Side-chain requirements of a minibinder for a plant PH domain

A surface that mixes charge, exposed backbone and hydrophobic side chains poses a difficult chemical problem, because a binder must cover the nonpolar groups while replacing the water it strips from the polar ones. The site examined here, on the PH domain of Arabidopsis thaliana Pleckstrin homology domain-containing protein 1, was of this kind. Arginine-bearing strands lay beside a loop carrying aspartate, tyrosine and isoleucine in succession.

Target sequence: NPERSGWLTKQGDYIKTWRRRWFVLKRGKLLWFKDQAAAGIRGSTPRGVISVGDCLTVKGAEDVVNKPFAFELSSGSYTMFFIADNEKEKEEWINSIGRSIV

Starting 81-residue minibinder: DVDETNFPPEVEARLRRVAARWARRAVKRYGAERARRLADARRKRVRRYPNPRVDPDERREYLRVLRLMMEMIDRGEAGAQ

Co-folded model of the target and the binder:
């Protein structure tokens, strides 16, 4: 069972557009899929994957991207930006990812 | 085996705006010939070496932008003139 799953909107790495995806945090990885159904298919390939163990910080980023409920996840070489649906979800994602980093 | 051509009209319009901006900047910095070569080389590397951190939809859009840049440069639409 995942430590947390749900919708987030992520900024692109190459083109800074925002895409809504179903994210799954489990076993030190943050994975994302087109939707919840795709995540439920055994053996399905996620649309992307990040090793949380390589990350250094997770924190609020509303002022950085000028979007409510935004947070960032940073490694030594890259920073990713996400938007949650509300403040509660933002805080819970930050806490869950933070626990996975430690 | 990335399809660089079938985008919704609103997405295609956005990608063209990005491509125009990037092409103008690249031509200003490197000149048209080198800007085109660099865009082509980048496109080939991205096609050959997908990054697991990058969403396939984003990669597809990026490849389209690079192709559009090359086309705009070829047509003289990104130059200083």

The binder faced this site mainly through its third helix and the preceding loop. Each variant was made from and compared with the current lead, initially the starting design. All structures and outcomes were computed predictions of the interface, not measurements.

(1) The modeled complex suggested that Arg14→His/Trp22→Lys/Asp57→Glu/Arg59→Ile greatly loosened binding. Binder Asp57 had formed salt bridges with target Arg21 and Arg47, whereas the longer glutamate only grazed them. His14 hydrogen-bonded to target Thr17, but the binder's loop lost its backbone hydrogen bond to target Val49 and its salt bridge to target Asp13. A misplaced carboxylate may have disturbed this region, although no replacement was isolated.

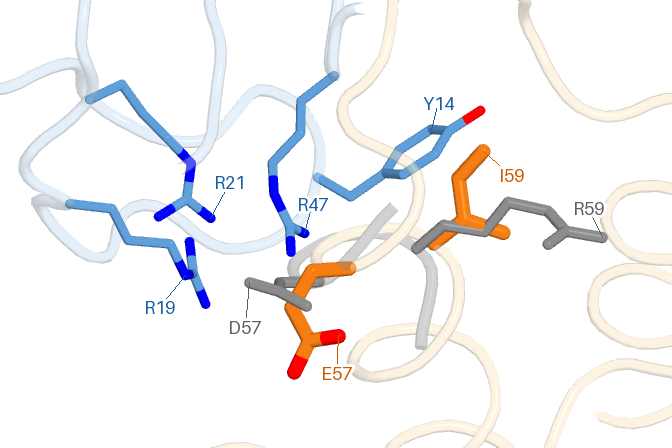
Asp57→Glu and Arg59→Ile are shown with target Tyr14, Arg19, Arg21 and Arg47, with old side chains gray, new ones orange and target residues blue. Here and below, any dashes link polar atoms that lie close in one sampled model; the discussion ignores those that don't recur across predictions.

(2) If tested, Val54→Ala/Glu58→Leu would be expected to fall far behind the current lead. Binder Val54 had rested against target Asp13 and Tyr14, while binder Glu58 had hydrogen-bonded to the target backbone from Asp13 to Ile15. The variant could not be placed reliably, perhaps because alanine offers less surface and a leucine side chain cannot form hydrogen bonds.

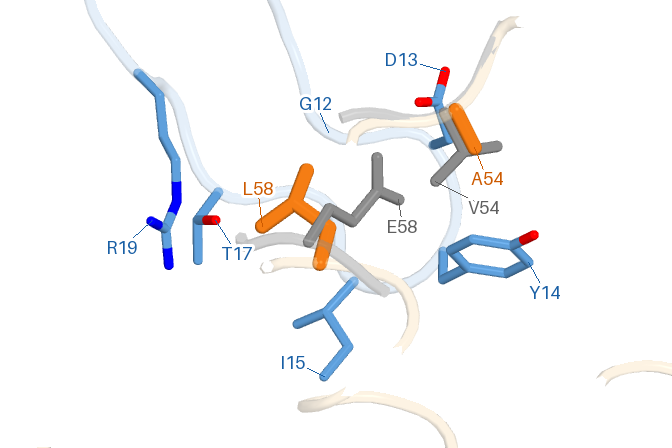
Val54→Ala and Glu58→Leu are shown beside target Gly12 to Ile15, Thr17 and Arg19.

(3) For predicted binding, Glu58→Trp was beneficial, and it was carried forward. The glutamate had held its negative charge near target Asp13. The neutral indole lay across a broader patch, including target Lys10, Gln11 and Trp18, and hydrogen-bonded to target Thr17 and the backbone of target Ile15. Binder Asp57 also gained a salt bridge to target Arg19. Relief of repulsion and the new contacts could both have contributed.

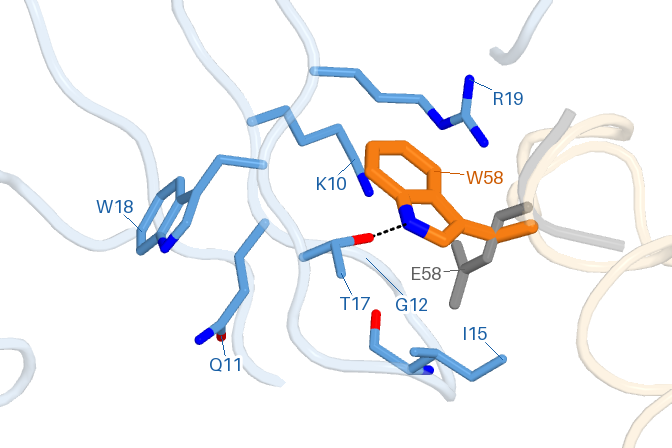
Glu58→Trp is shown with target Lys10 to Gly12, Ile15 and Thr17 to Arg19.

(4) Pro52→Ile/Val54→Ile/Asp57→His/Glu61→Lys was strongly unfavorable for modeled binding. Binder Asp57 had paired with target Arg19, Arg21 and Arg47, and binder Glu61 with target Arg19. No dependable arrangement emerged. Removing two carboxylates and facing the arginines with lysine was a plausible cause, though the loop replacements may also have mattered.

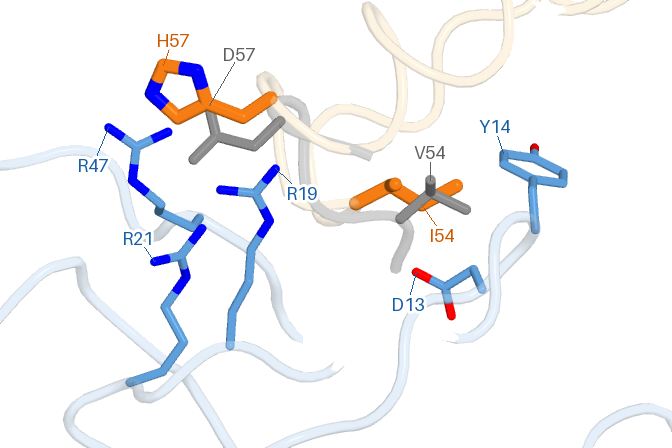
Val54→Ile and Asp57→His are overlaid on the earlier pose, near target Asp13, Tyr14, Arg19, Arg21 and Arg47.

(5) Modeling indicated that Asp57→Ala weakened binding sharply. A methyl group could not replace the salt bridges to target Arg19, Arg21 and Arg47, and the binder's placement became uncertain. This single replacement directly implicated Asp57 as an anchor.

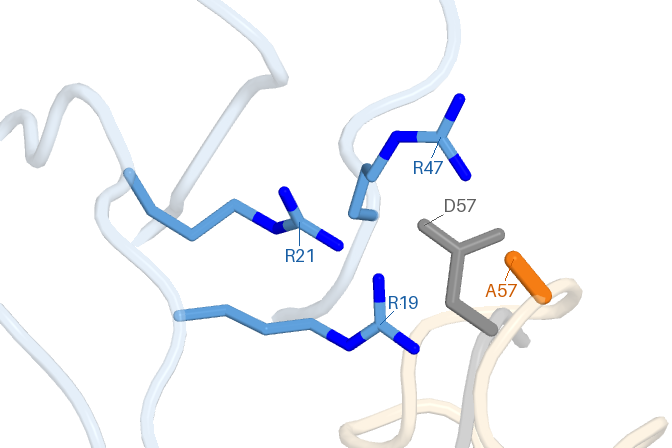
Asp57→Ala is superimposed on the earlier pose beside target Arg19, Arg21 and Arg47.

(6) In a test, Trp58→Ser would be expected to come out about level with the current lead, which retained tryptophan. Serine exchanged the indole's broad packing for hydrogen bonds to target Asp13 and Arg19, while binder Leu15 and Trp22 settled against target Ile15. Bulk at position 58 therefore appeared dispensable.

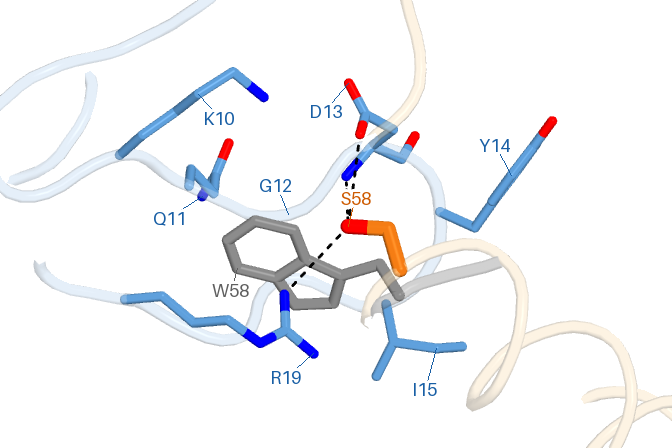
Trp58→Ser is shown with target Lys10 to Ile15 and Arg19.

(7) For computed binding, Arg42→Glu/Tyr62→Gln was very harmful. Binder Tyr62 had packed against target Tyr14, which binder Arg42 only brushed. The variant had no well-defined binding mode. Loss of aromatic packing was a reasonable explanation, but could not be separated from the charge reversal in the second helix.

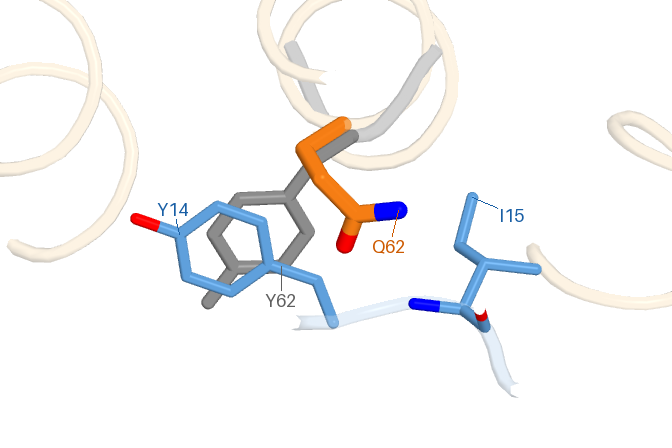
Tyr62→Gln is laid onto the earlier pose next to target Tyr14 and Ile15.

(8) Val46→Ile/Asp55→Asn/Glu61→Asp/Val65→Glu was predicted to be highly unfavorable. Binder Asp55 had engaged target Arg21 and Trp32, and binder Glu61 had reached target Arg19. The replacements neutralized one acid, shortened the other and introduced charge near hydrophobic target Ile15. Any of these might explain why no trustworthy complex was obtained.

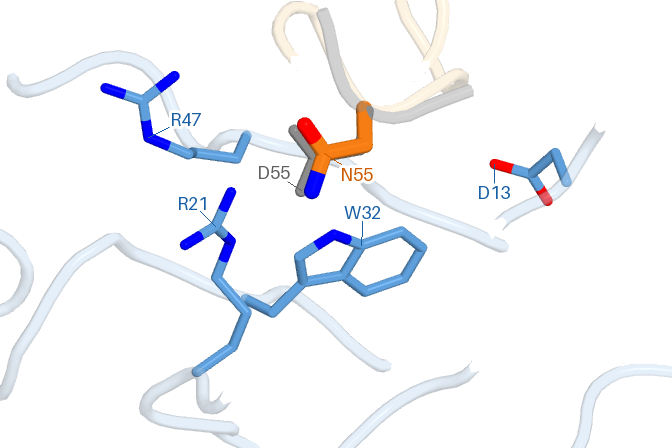
Asp55→Asn is overlaid on the earlier pose with target Asp13, Arg21, Trp32 and Arg47.

(9) The modeled complex suggested that Arg42→Tyr/Trp58→Asn tightened binding, and this variant became the current lead. In place of the indole's wide coverage, asparagine hydrogen-bonded to the backbone of target Asp13, Tyr14 and Ile15, as the original glutamate had, but without its charge. Binder Trp22 and Glu61 gained packing against target Ile15. Since Tyr42 made no persistent target contact, asparagine seemed the likelier contributor, although it was not examined alone.

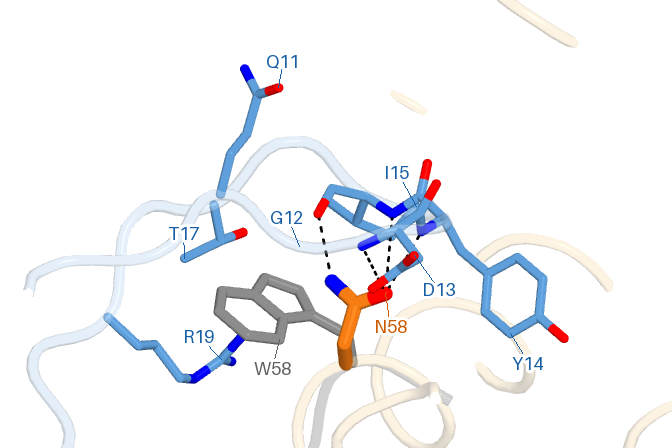
Trp58→Asn is shown with target Gln11 to Ile15, Thr17 and Arg19.

(10) If tested, Lys44→Arg/Asn58→Asp would be expected to roughly match the current lead, and it was not adopted. Neither residue at binder position 44 engaged the target consistently. Aspartate preserved the hydrogen bonds to the loop backbone despite lying near target Asp13, suggesting that a well-fitting side chain could tolerate the like charge.

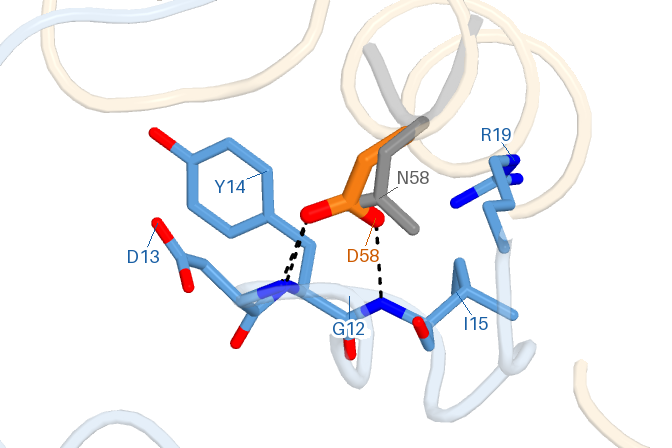
Asn58→Asp is shown beside target Gly12 to Ile15 and Arg19.

(11) For predicted binding, Val18→Met/Trp22→Met/Pro52→Val/Arg53→Ile was severely detrimental. Binder Arg53 had paired with target Asp13 while lying against target Ile50, Tyr78 and Met80, and binder Pro52 had shared a backbone hydrogen bond with target Val49. The new contacts could not be established. Isoleucine cannot supply the salt bridge, and losing proline may have relaxed the loop, but the methionines could not be excluded as causes.

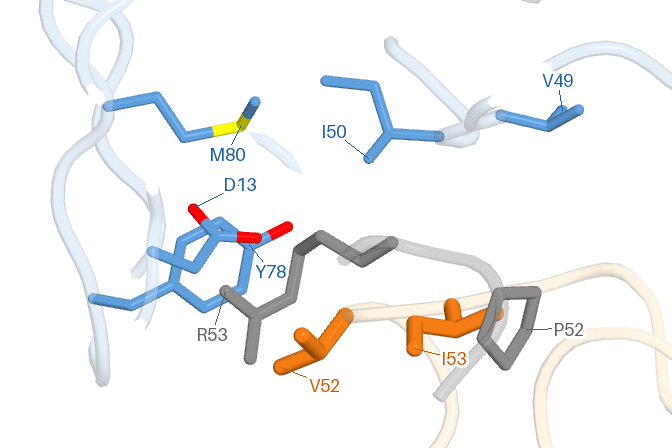
Pro52→Val and Arg53→Ile are shown with target Asp13, Val49, Ile50, Tyr78 and Met80.

(12) Trp22→Arg was essentially neutral for modeled binding, leaving the current lead unchanged. Packing against target Ile15 gave way to a hydrogen bond with the backbone of target Tyr14, apparently an even exchange.

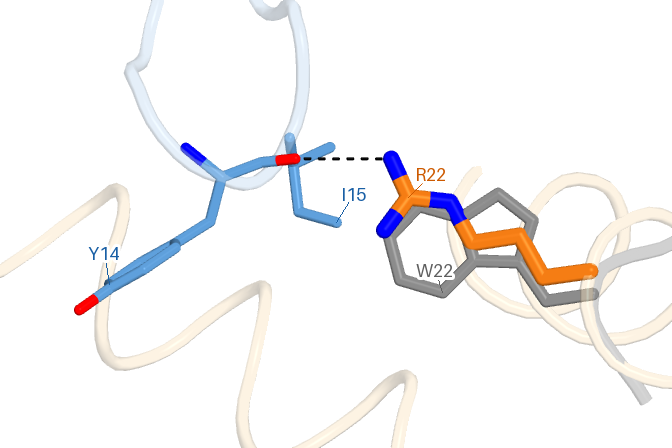
Trp22→Arg is shown next to target Tyr14 and Ile15.

(13) The calculations suggested that Val54→Ala/Glu61→Lys greatly loosened binding. Binder Glu61 had by now contacted target Ile15 and Thr17 as well as pairing with target Arg19. Lysine would probably repel that arginine, while alanine would cover less of target Asp13 and Tyr14. The variant's orientation was unresolved, and the two effects could not be separated.

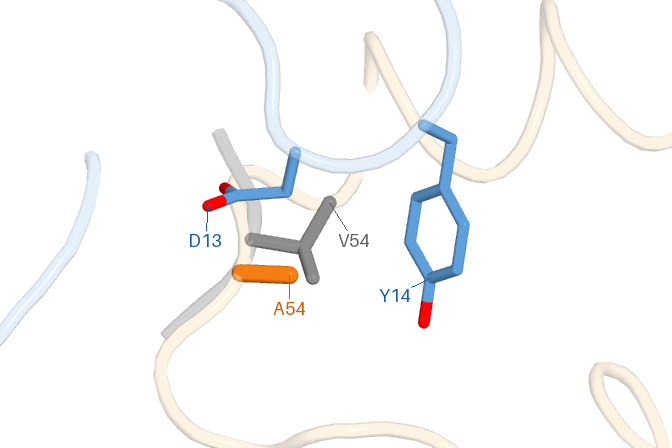
Val54→Ala is shown against target Asp13 and Tyr14.

(14) In an experiment, Asn58→Gln/Glu61→Leu would be expected to trail the current lead by a wide margin. Glutamine kept the hydrogen bonds to the target loop backbone. Leucine still touched target Ile15, but forfeited the salt bridge to target Arg19 and the hydrogen bond to target Thr17. This pointed toward the missing carboxylate, although the longer glutamine may also have shifted the fit, and binder Tyr62 lost contact with target Ile15.

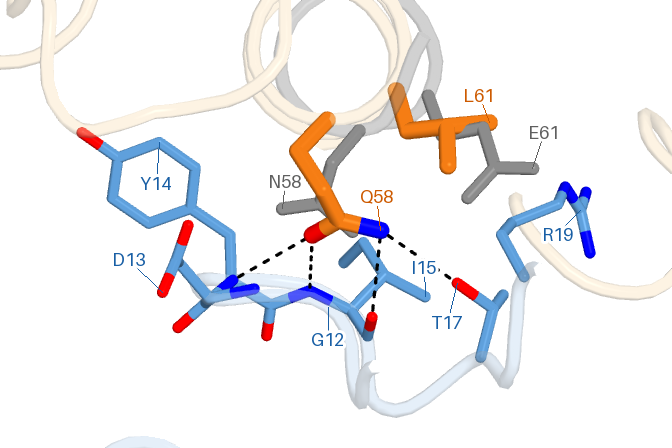
Asn58→Gln and Glu61→Leu are shown with target Gly12 to Ile15, Thr17 and Arg19.

(15) For computed binding, Arg53→Tyr/Val54→Leu was very damaging. Tyrosine could not reproduce the salt bridge to target Asp13, and leucine may have fitted poorly where valine had met target Asp13 and Tyr14. Without a reliable bound structure, both explanations remained tentative.

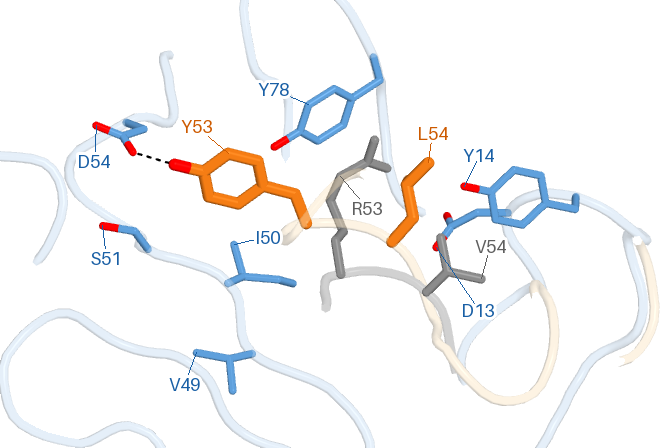
Arg53→Tyr and Val54→Leu are shown near target Asp13, Tyr14, Val49, Ile50 and Tyr78.

(16) Val18→Ile/Trp22→Arg/Tyr42→Arg/Asn58→Asp was favorable for predicted binding, and all four replacements were carried forward. Ile18 packed against target Ile15, which valine had scarcely reached. Binder Arg22 and Asp58 hydrogen-bonded to the target loop backbone, binder Asp57 gained a backbone hydrogen bond with target Arg19, and the restored Arg42 made no lasting contact. Because Arg22 and Asp58 had appeared in neutral variants, the larger Ile18 was a plausible contributor, but a combined effect was also possible.

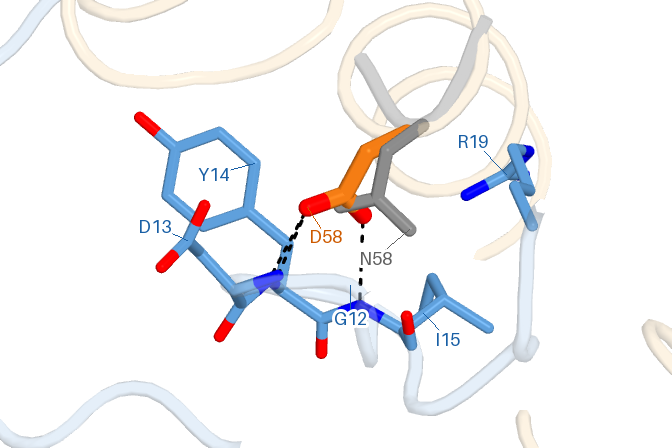
Asn58→Asp is shown with target Gly12, Asp13, Tyr14, Ile15 and Arg19.

(17) Modeling suggested that Val46→Pro/Asp58→Tyr weakened binding drastically. Proline may have disrupted the binder's second helix, while tyrosine may have sacrificed aspartate's hydrogen bonds to the target backbone. No convincing placement was found, and the earlier tolerance of tryptophan argued against blaming size alone.

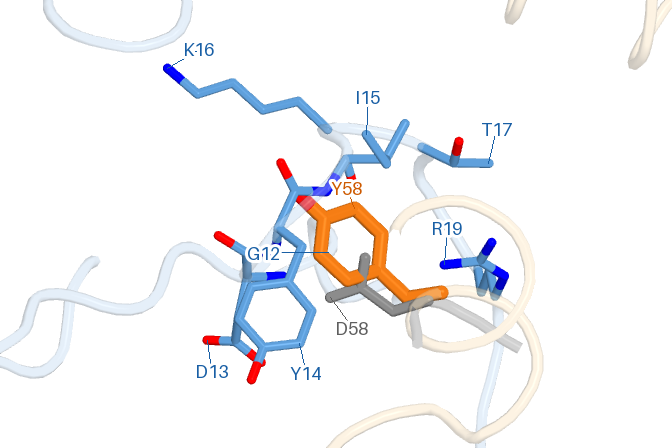
Asp58→Tyr is superimposed on the earlier pose beside target Gly12 to Thr17 and Arg19.

The best design overall was variant 16, which was predicted to bind far better than the start and had a confidently modeled interface. Its net replacements were Val18→Ile/Trp22→Arg/Glu58→Asp.

Final sequence: DVDETNFPPEVEARLRRIAARRARRAVKRYGAERARRLADARRKRVRRYPNPRVDPDDRREYLRVLRLMMEMIDRGEAGAQ

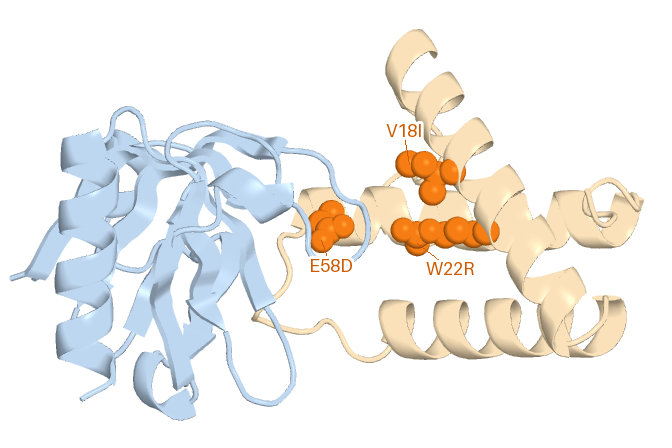
The final complex is shown with the target pale blue, the binder pale orange and side chains differing from the start as orange spheres.

Taken together, the predictions favored an acidic binder face, formed by Asp55, Asp57 and Glu61, opposite target Arg19, Arg21 and Arg47. The evidence was direct for Asp57 and came from combined replacements for the others. They also favored retaining the binder's loop, with Pro52 pairing to the target backbone, Arg53 supplying both charge and packing, and Val54 providing a compact hydrophobic contact. Around target Tyr14 and Ile15, the preferred design offered nonpolar surface from binder Ile18, Tyr62 and Val65, while position 22 accepted tryptophan or arginine.

At binder position 58, the predictions favored asparagine or aspartate, short polar residues able to hydrogen-bond to the target loop backbone, with tryptophan and serine also tolerated. They disfavored variants that neutralized, reversed or resized the three arginine-facing acids, altered positions 52 to 54, removed the ring at position 62 or put proline in the second helix, although most of these liabilities were seen only alongside other replacements.